Changing a nanobody against a bacterial acetyltransferase

The target is a bacterial RimJ/RimL family protein N-acetyltransferase: MREIITDRLVIRKFTEHDGEDLYEYFSNPKVLEFEPYKPYSREKSYSEAKRRADDQRFLAVCLKNGKLIGNFYFAKEEFETWEVGYVFNDQYWGKGYATEGLLALMKYGFHELGVRRMIAMCDPQNPHSWKLLERVGMRREGTLLKNVYFFTDEDGNPIWKDTYEYGILKSEFQL

The starting nanobody, numbered sequentially along its chain: DVQLQASGGGSVQAGGSLRLSCVASQNLSENTLLGWYRQVPGSQRERVALIFLSLTIYAGSVEGRFTISRDNAKNSIYLQMNNLKPEDSAVYYCRADGDDDYWGQGTQVTVSS

Folding the sequences together gives this model.
């Protein structure tokens, strides 16, 4: 995968040096409210950056000055379908960075990687997430009721969550 | 509340050109996804061209013939349409999508063979 360069962003592979910037947002419970992660320690964030440096499914979203402000998950599934996920540092929300990065990734995937179809999953209670997906042209293809849990309650019982499933075809992106 | 006013449509013979304009009633933020869409009667609206900052994305059927651009000083977006074909006939709508989603009223483009 080559670097994807936009007006304000560089989307690249993770490096082992991304740990401190990753820590900044992976330690923040507000950022992780709808994610399958509990807040990370500094040590865990540095370990995760090193792990992601060897995992091509994770893409670092950086400002031009090199600061990591978020990430994509971008993984090939069966049938030339790719799943996309994203997490952004809340200090950079509301500035269009997620829209900018996702559009650039979609253009790269559809035009250069032979992606046929992209999918994304999000929590119905997270409107910033599903509004982003709809803004970039993805369609809600399903509402999955109580299909997943990430955490258990005090008694060890699953805390079941709903999921919106979104999809888009190459022909729908290019029109 | 943002209002978008689309203009520049009309009738033209195949091979001709038109330039659509869309003017916003307020400043368009640079973090707003702007675009042109089109609709023929009985069909859903389809995306024609999108622009976010300098990033542009085109429908395959118009790539190389249409160019989207923006002028932030005039709160405007444009669609230059060259080498028009009868299948380009539609009502064209501009859209501004950021925190809120706004649509223009549309402008008719008719391309005769």
């Amino acid at each position: 995968m080559r670097e994807i360069i936009t007006d304000r962003l560089v989307i690249r592979k993770f490096t082992e040096h991304d740990g401190e910037d990753l820590y900044e947002y992976f330690s923040n419970p507000k950022v992780l409210e709808f994610e399958p992660y509990k807040p990370y320690s500094r040590e865990k964030s540095y370990s995760e950056a090193k792990r992601r440096a060897d995992d091509q499914r994770f893409l670092a979203v950086c400002l031009k000055n090199g600061k990591l402000i978020g990430n994509f998950y971008f993984a090939k599934e069966e049938f030339e379908t790719w799943e996309v996920g994203y997490v952004f540092n809340d200090q950079y929300w509301g500035k269009g960075y997620a829209t900018e990065g996702l559009l650039a990734l979609m253009k790269y995937g559809f035009h250069e990687l032979g992606v046929r179809r992209m999918i994304a999953m999000c929590d119905p209670q997270n409107p910033h997430s599903w509004k982003l997906l709809e803004r970039v042209g993805m369609r809600r293809e399903g509402t999955l009721l109580k299909n997943v849990y990430f955490f258990t309650d005090e008694d060890g019982n699953p805390i079941w969550k709903d999921t919106y499933e979104y999809g888009i075809l190459k022909s729908e992106f290019q029109l | 509340d943002v209002q978008l006013q689309a203009s520049g449509g009309g009738s033209v013979q195949a091979g001709g050109s038109l330039r659509l304009s869309c003017v916003a009633s307020q400043n368009l933020s640079e973090n707003t996804l702007l675009g042109w869409y089109r609709q023929v009667p009985g069909s859903q609206r389809e995306r024609v061209a999108l622009i976010f900052l300098s990033l542009t994305i085109y429908a395959g059927s118009v790539e190389g013939r249409f160019t989207i651009s923006r002028d932030n000083a005039k709160n405007s977006i444009y669609l230059q349409m060259n080498n028009l074909k009868p299948e380009d006939s539609a009502v064209y709508y501009c859209r501004a999508d950021g925190d809120d989603d706004y649509w223009g009223q549309g402008t008719q483009v008719t391309v005769s063979s």

All structures and outcomes here are computed predictions, and none is a measurement.

What is the binding outcome of p.Glu30Thr and p.Asn31Leu in CDR1, with p.Ile57Thr in CDR2? A large predicted reduction, with no reliable pose. The starting design remains the current lead. Its Glu30 has no steady contact, but Asn31 hydrogen-bonds to the backbone of target Gly94, which leucine's side chain cannot do. Ile57 rests on target Leu103 and Phe173, a greasy patch that probably suits threonine less.

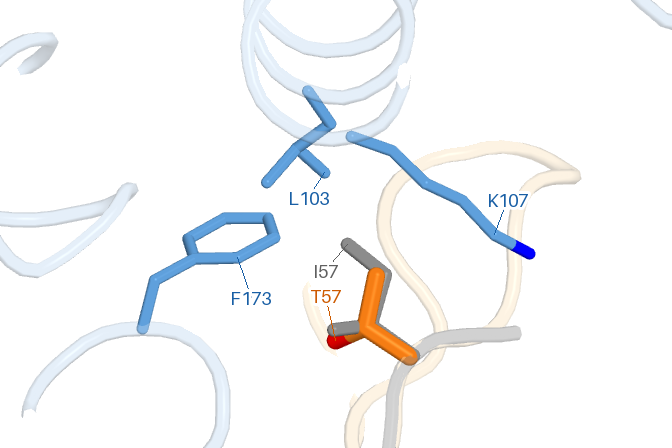
The p.Ile57Thr change, overlaid on the earlier pose near target Leu103, Lys107 and Phe173, with the old side chain gray, the new one orange and target residues blue. In every panel, a dashed line is a polar contact in that particular model; the text goes by what most predictions agree on, which may be fewer bonds.

Gain, loss or no change from p.Asn31Asp, p.Leu53Gly in CDR2 and p.Asp99Lys in CDR3? A predicted loss. Asp31 still lies against target Lys95 but gives up the bond to Gly94. Leu53 covers target Asp7 and Arg8, whereas glycine, with no side chain, only grazes Asp7. Binder position 99 has no steady contact either way, so the first two changes are likelier causes.

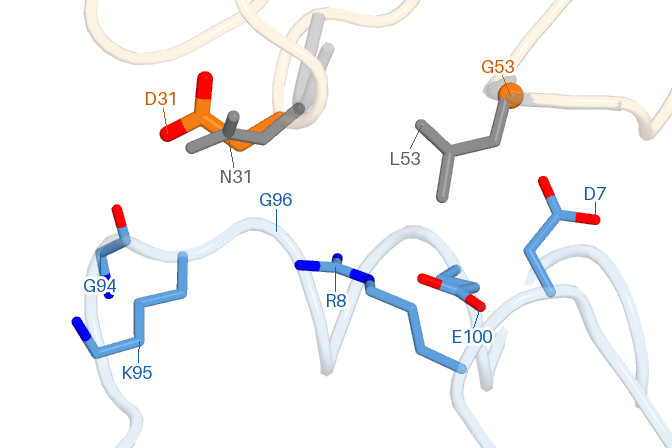
The p.Asn31Asp and p.Leu53Gly changes near target Asp7, Arg8, Gly94 and Lys95.

How does a mutant with p.Phe52Leu and p.Leu55Met in CDR2, plus p.Asp97Tyr in CDR3, rank against the current lead? Above it in predicted binding, so all three are kept. Leu52 holds on to target Thr99 and Glu100 but lets go of Gly96 and Leu103. The flexible Met55 adds target Glu100 to its contacts with Leu103 and Ala104 on the same helix. Tyr97 lies against target Arg135 without aspartate's salt bridge. Binder Leu33 also reaches target Thr99, so a better overall fit may be the explanation.

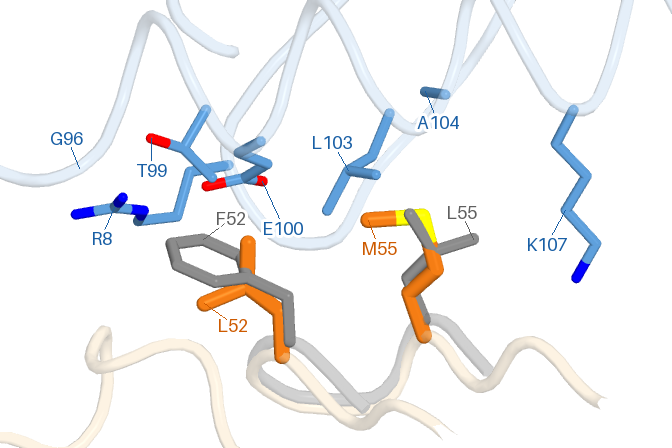
The p.Phe52Leu and p.Leu55Met changes beside target Thr99, Glu100, Leu103 and Ala104.

What happens to binding with p.Tyr58Val in CDR2, and p.Tyr97Gly and p.Gly98Glu in CDR3? A large predicted reduction. Binder position 58 only brushes the target's C-terminal tail, before and after. Glu98 gains a backbone hydrogen bond to target Arg135, but Gly97 all but loses that residue. Two consecutive changes may also reshape the loop.

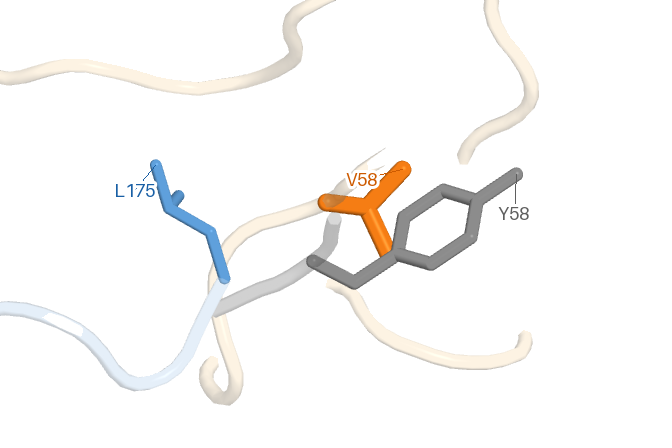
The p.Tyr58Val change near target Leu175.

Is there a gain, a loss or no change from p.Leu53Arg, p.Tyr97Ala and p.Gly98Gln? A predicted gain, and this becomes the current lead. Arg53 keeps leucine's contacts and adds a salt bridge to target Asp7, despite the like charge of target Arg8 nearby. Ala97 is enough to stay against target Arg135, while the backbone of Gln98 hydrogen-bonds to it. Binder Arg95 now bonds to the backbone of Arg135 too. Either site could account for the gain.

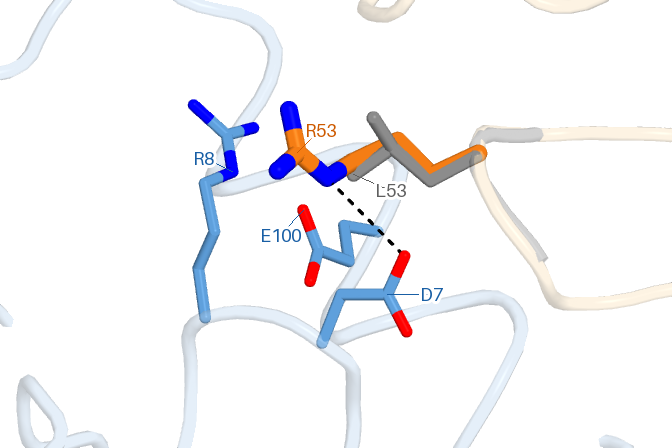
The p.Leu53Arg change beside target Asp7, Arg8 and Glu100.

Where do p.Asn31Asp, p.Leu52Phe and p.Ala97Asp place a mutant against the current lead? Below it, the prediction says. Asp31 and Asp97 form salt bridges with target Arg8 and Arg135, and Phe52 touches more of the target than leucine does. However, Asn31's hydrogen bonds go, and binder Leu33 and Arg53 lose their packing on target Thr99 and Asp7. Exposed salt bridges often barely repay the cost of shedding water, which may apply here.

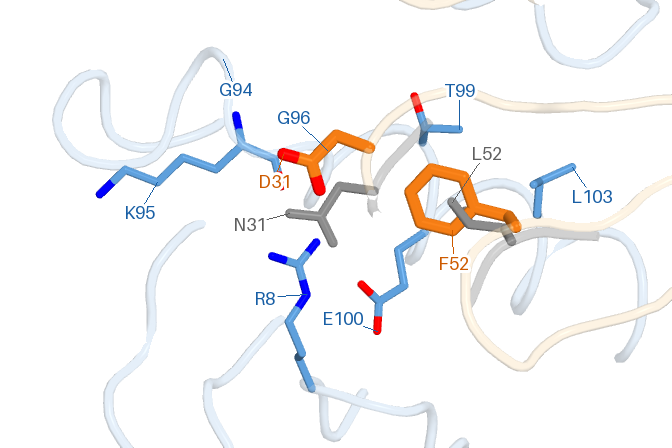
The p.Leu52Phe and p.Asn31Asp changes near target Arg8, Lys95, Gly96 and Thr99.

What is the outcome of p.Leu52Arg, p.Thr56Ser and p.Ile57Leu, all in CDR2? A steep drop in predicted binding, with no trustworthy pose. In the current lead, Leu52 fits against target Thr99 and Glu100, Thr56 bonds through its backbone to target Lys107, and Ile57 meets target Leu103 and Phe173. The long, charged arginine is the most drastic swap and may not fit, though the milder two cannot be cleared.

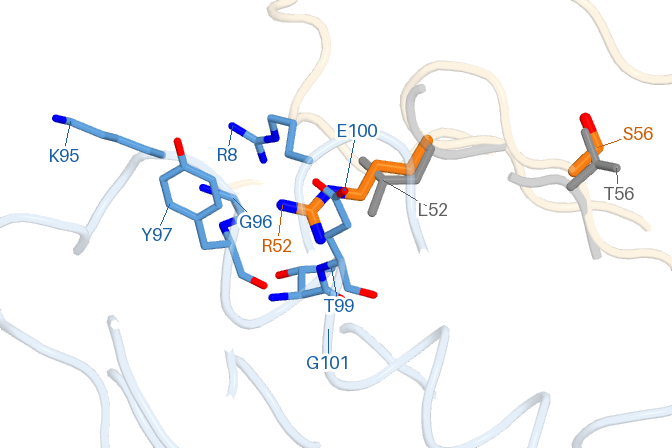
The p.Leu52Arg and p.Thr56Ser changes, overlaid on the earlier pose near target Gly96, Thr99 and Glu100.

Gain, loss or no change from p.Arg53Leu, p.Ile57Phe and p.Gln98Gly? No meaningful predicted change, so the current lead stays. Phe57 trades target Phe173 for Lys107 and Leu175 while keeping Leu103. Leu53 gives up the salt bridge to target Asp7, and binder Met55 slips off target Leu103 and Ala104. Gly98 keeps the backbone bond to target Arg135. Gains and losses may simply cancel.

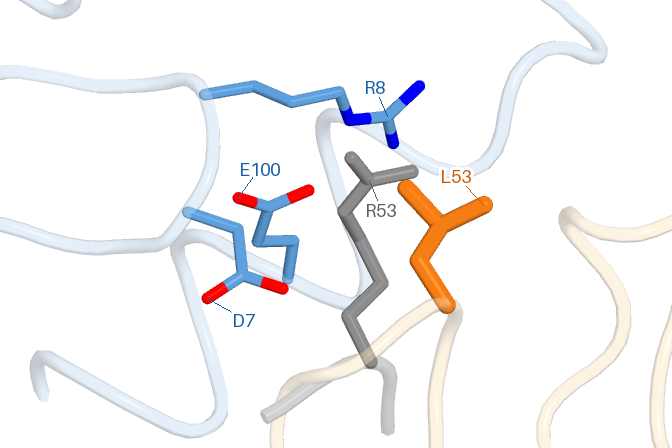
The p.Arg53Leu change beside target Asp7, Arg8 and Glu100.

How should a mutant with p.Leu33Glu in CDR1, p.Ala59Leu in CDR2 and p.Ala97Tyr be ranked? Far below the current lead in predicted binding, and its placement is uncertain. Leu33 nestles among target Thr99, Leu103 and Arg135, where glutamate would probably bury a charge against hydrocarbon. Leucine may also crowd Ala59's spot on target Leu175. Tyr97, which faces target Arg135, belonged to an earlier lead and is a weaker suspect.

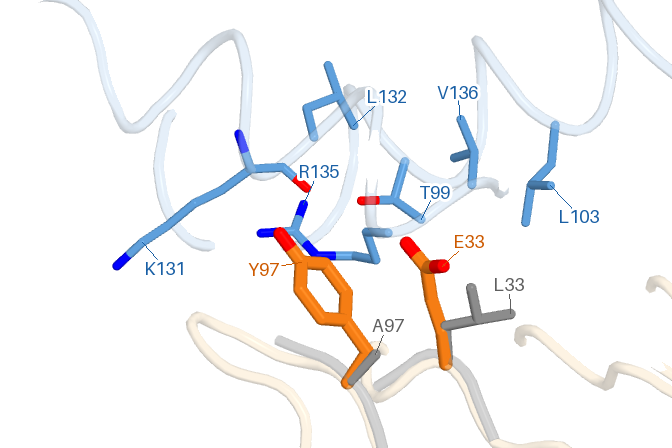
The p.Leu33Glu and p.Ala97Tyr changes, overlaid on the earlier pose near target Thr99, Leu103 and Arg135.

What do p.Ile57Phe and p.Tyr58Val do to binding? They bring a predicted improvement, and both pass into the current lead. The broad Phe57 ring again spans target Leu103, Lys107 and Leu175, while Val58 only skims Leu175. Binder Leu50 gains target Leu103, and framework Arg47 gains Leu175 and a backbone bond to target Gln174. This hydrophobic cluster seems to outweigh the contacts that binder Arg53 and Ser54 lose at target Asp7. Both changes have appeared in mutants that did not advance, so context matters.

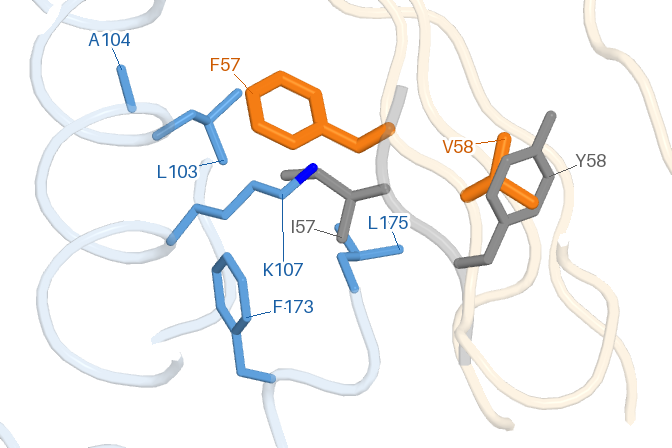
The p.Ile57Phe and p.Tyr58Val changes near target Leu103, Lys107, Phe173 and Leu175.

Do p.Arg53Thr and p.Ala59Pro give a gain, a loss or no change? A predicted loss. Thr53 removes the like-charge pairing with target Arg8 and hydrogen-bonds to target Asp7, and Pro59 sits closer to target Gln174 and Leu175 than alanine does. But binder Arg47 loses its packing on target Phe173 and its bond to Gln174. The rigid proline may disturb how the tail is held.

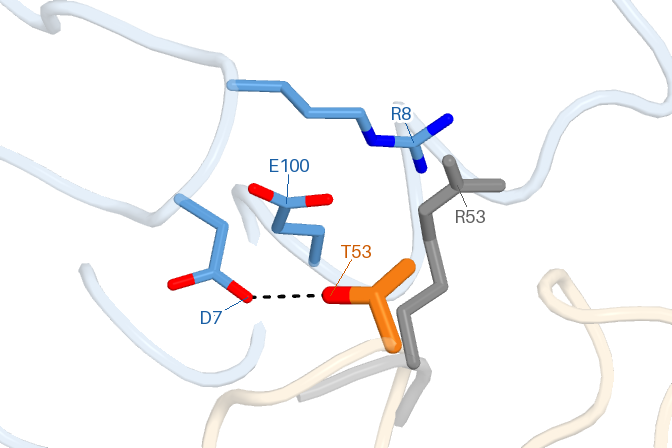
The p.Arg53Thr change beside target Asp7, Arg8 and Glu100.

Where does a mutant with p.Asn31Gly, p.Phe57Asn and p.Asp99Val rank? Far below the current lead in predicted binding, with no dependable pose. Glycine removes the side chain resting on target Lys95, and valine replaces an aspartate whose backbone now bonds to target Lys131. Small, polar asparagine seems a particularly poor substitute for the ring between target Leu103 and Leu175.

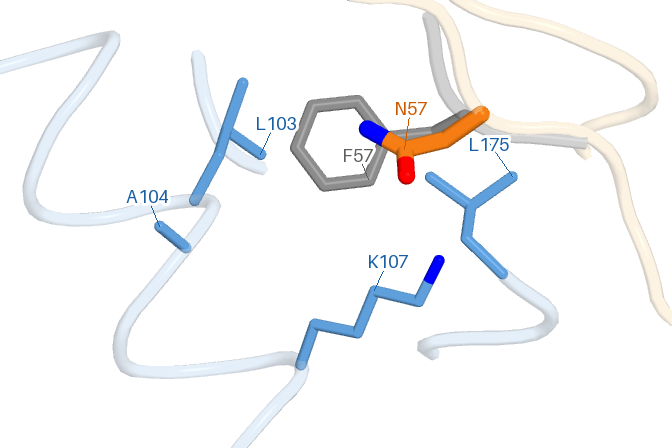
The p.Phe57Asn change, overlaid on the earlier pose near target Leu103, Lys107 and Leu175.

What is the binding outcome of p.Leu33Thr, p.Met55Arg and p.Asp99Ser? A large predicted reduction, and no convincing complex emerges. Threonine offers less hydrophobic surface to target Leu103 than Leu33 does. Met55 lies against target Thr6 and Glu100, where arginine might pair with the acid but could be hard to accommodate. Serine removes a negative charge near target Lys131. The blame cannot be divided among them.

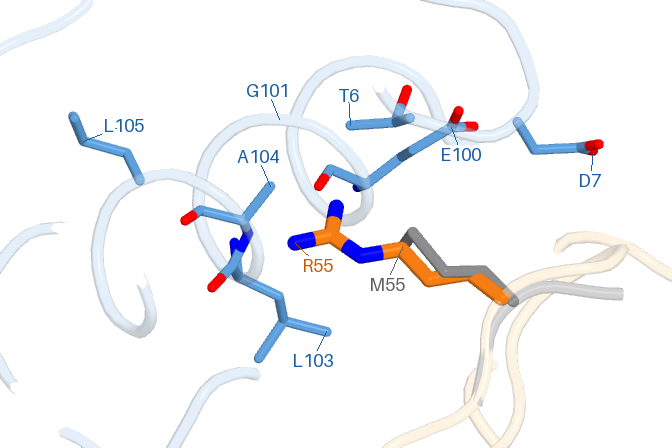
The p.Met55Arg change, overlaid on the earlier pose near target Thr6, Glu100, Leu103 and Ala104.

Gain, loss or no change from p.Asn31Tyr, with p.Arg95Glu and p.Asp99Trp in CDR3? A heavy predicted loss, with the pose left in doubt. Glutamate cannot donate the hydrogen bond that binder Arg95 gives to the backbone of target Arg135. The two large rings may also crowd the spots that Asn31 and Asp99 occupy by target Lys95 and Lys131.

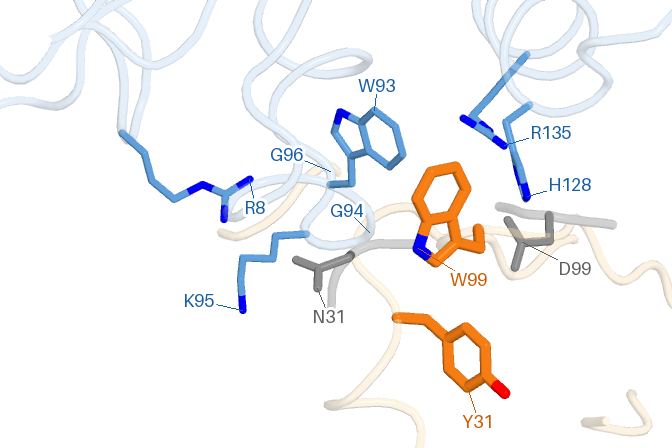
The p.Asp99Trp and p.Asn31Tyr changes near target Arg8, Lys95, His128 and Arg135.

How do p.Asn31Asp, p.Leu52Phe and p.Gln98Gly compare with the current lead? They rank below it in predicted binding. Asp31 again forms a salt bridge with target Arg8, Phe52 adds target Gly96, and Gly98 keeps its bond to target Arg135. Yet binder Leu50 loses target Leu103, and Arg47 loses its bond to target Gln174. The first two changes have now fallen short together twice, perhaps because they shift the binder at a cost elsewhere.

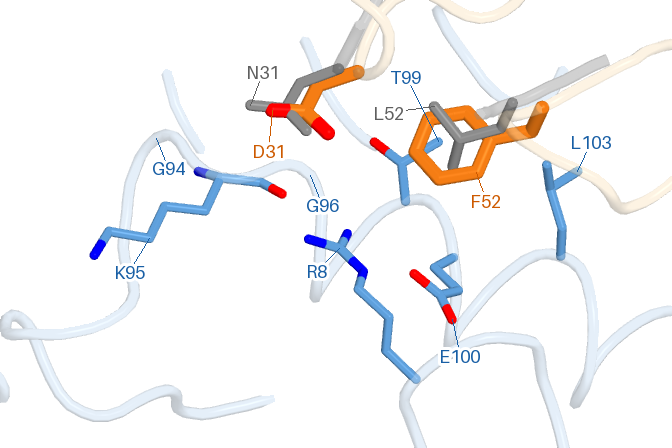
The p.Leu52Phe and p.Asn31Asp changes beside target Arg8, Gly96, Thr99 and Glu100.

What follows from p.Leu33Phe and p.Asp99Asn? A large predicted reduction in binding. Phe33 still touches target Thr99 and Arg135 but misses Leu103, and binder Arg47 loses its bond to target Gln174. Asn99 preserves the backbone bond to target Lys131, though without the charge. Shape may matter as much as greasiness at binder position 33, but these modest shifts do not fully explain the drop.

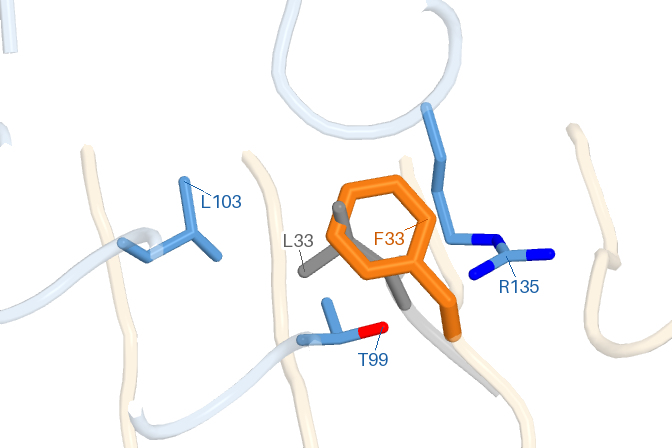
The p.Leu33Phe change among target Thr99, Leu103 and Arg135.

Is it gain, loss or no change for p.Leu50Pro and p.Ser54Asn in CDR2, with p.Arg95Tyr? A large predicted loss. Pro50 keeps target Leu175 but not Leu103, which binder Leu33 also loses. Asn54 fails to reproduce serine's hydrogen bond to target Asp7, and Tyr95 has no steady contact in place of the bond to target Arg135. Three separate anchors appear to loosen at once.

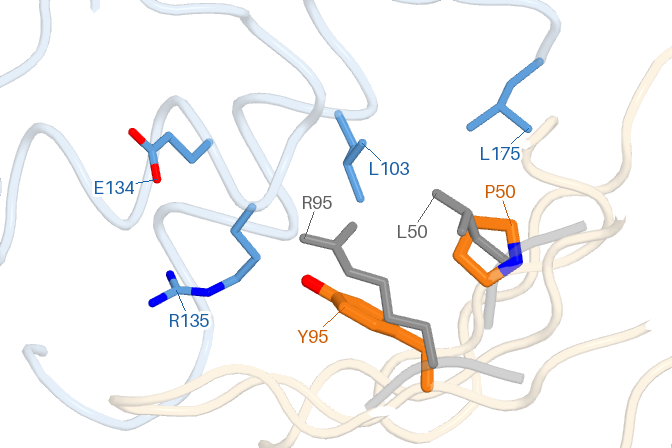
The p.Leu50Pro and p.Arg95Tyr changes near target Leu103, Glu134, Arg135 and Leu175.

The best design overall carries p.Phe52Leu, p.Leu53Arg, p.Leu55Met, p.Ile57Phe, p.Tyr58Val, p.Asp97Ala and p.Gly98Gln. It is predicted to bind far better than the start, with a confidently modelled interface.

Its sequence is: DVQLQASGGGSVQAGGSLRLSCVASQNLSENTLLGWYRQVPGSQRERVALILRSMTFVAGSVEGRFTISRDNAKNSIYLQMNNLKPEDSAVYYCRAAQDDDYWGQGTQVTVSS

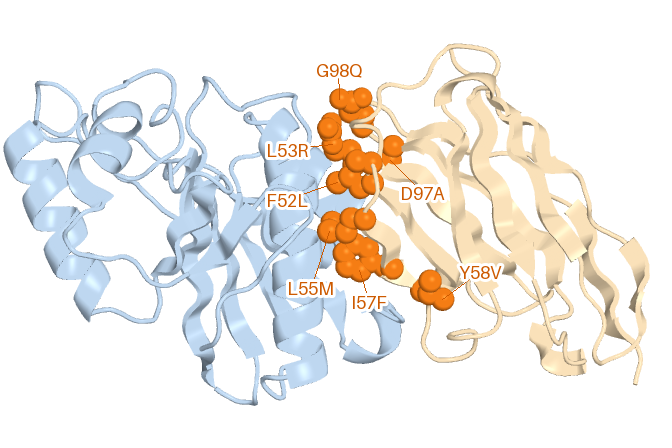
The whole final complex, with the target pale blue, the binder pale orange and side chains that differ from the start as orange spheres.

So what does this target want? No change was tested alone, but the predictions favor a hydrophobic center around target Leu103 and Leu175, supplied by binder Leu33, Leu50 and an aromatic Phe57. Next to it, they favor the nonpolar Leu52 and Met55 against the helix bearing target Thr99 and Glu100.

Around that center, they favor hydrogen bonds: binder Ser54 to target Asp7, framework Arg47 to the tail, and Arg95 and the backbone at positions 98 and 99 to target Arg135 and Lys131. Binder Asn31 rests on target Lys95, Arg53 on target Arg8, and a small Ala97 suffices against target Arg135.

The predictions disfavor mutants that put polar or charged side chains at binder positions 33, 52, 55 or 57, enlarge Leu33, introduce proline at 50 or 59, or replace Asn31, Arg95 or Asp99. They also give little reason to chase salt bridges to target Arg8 or Arg135 at the expense of the packing around Leu103.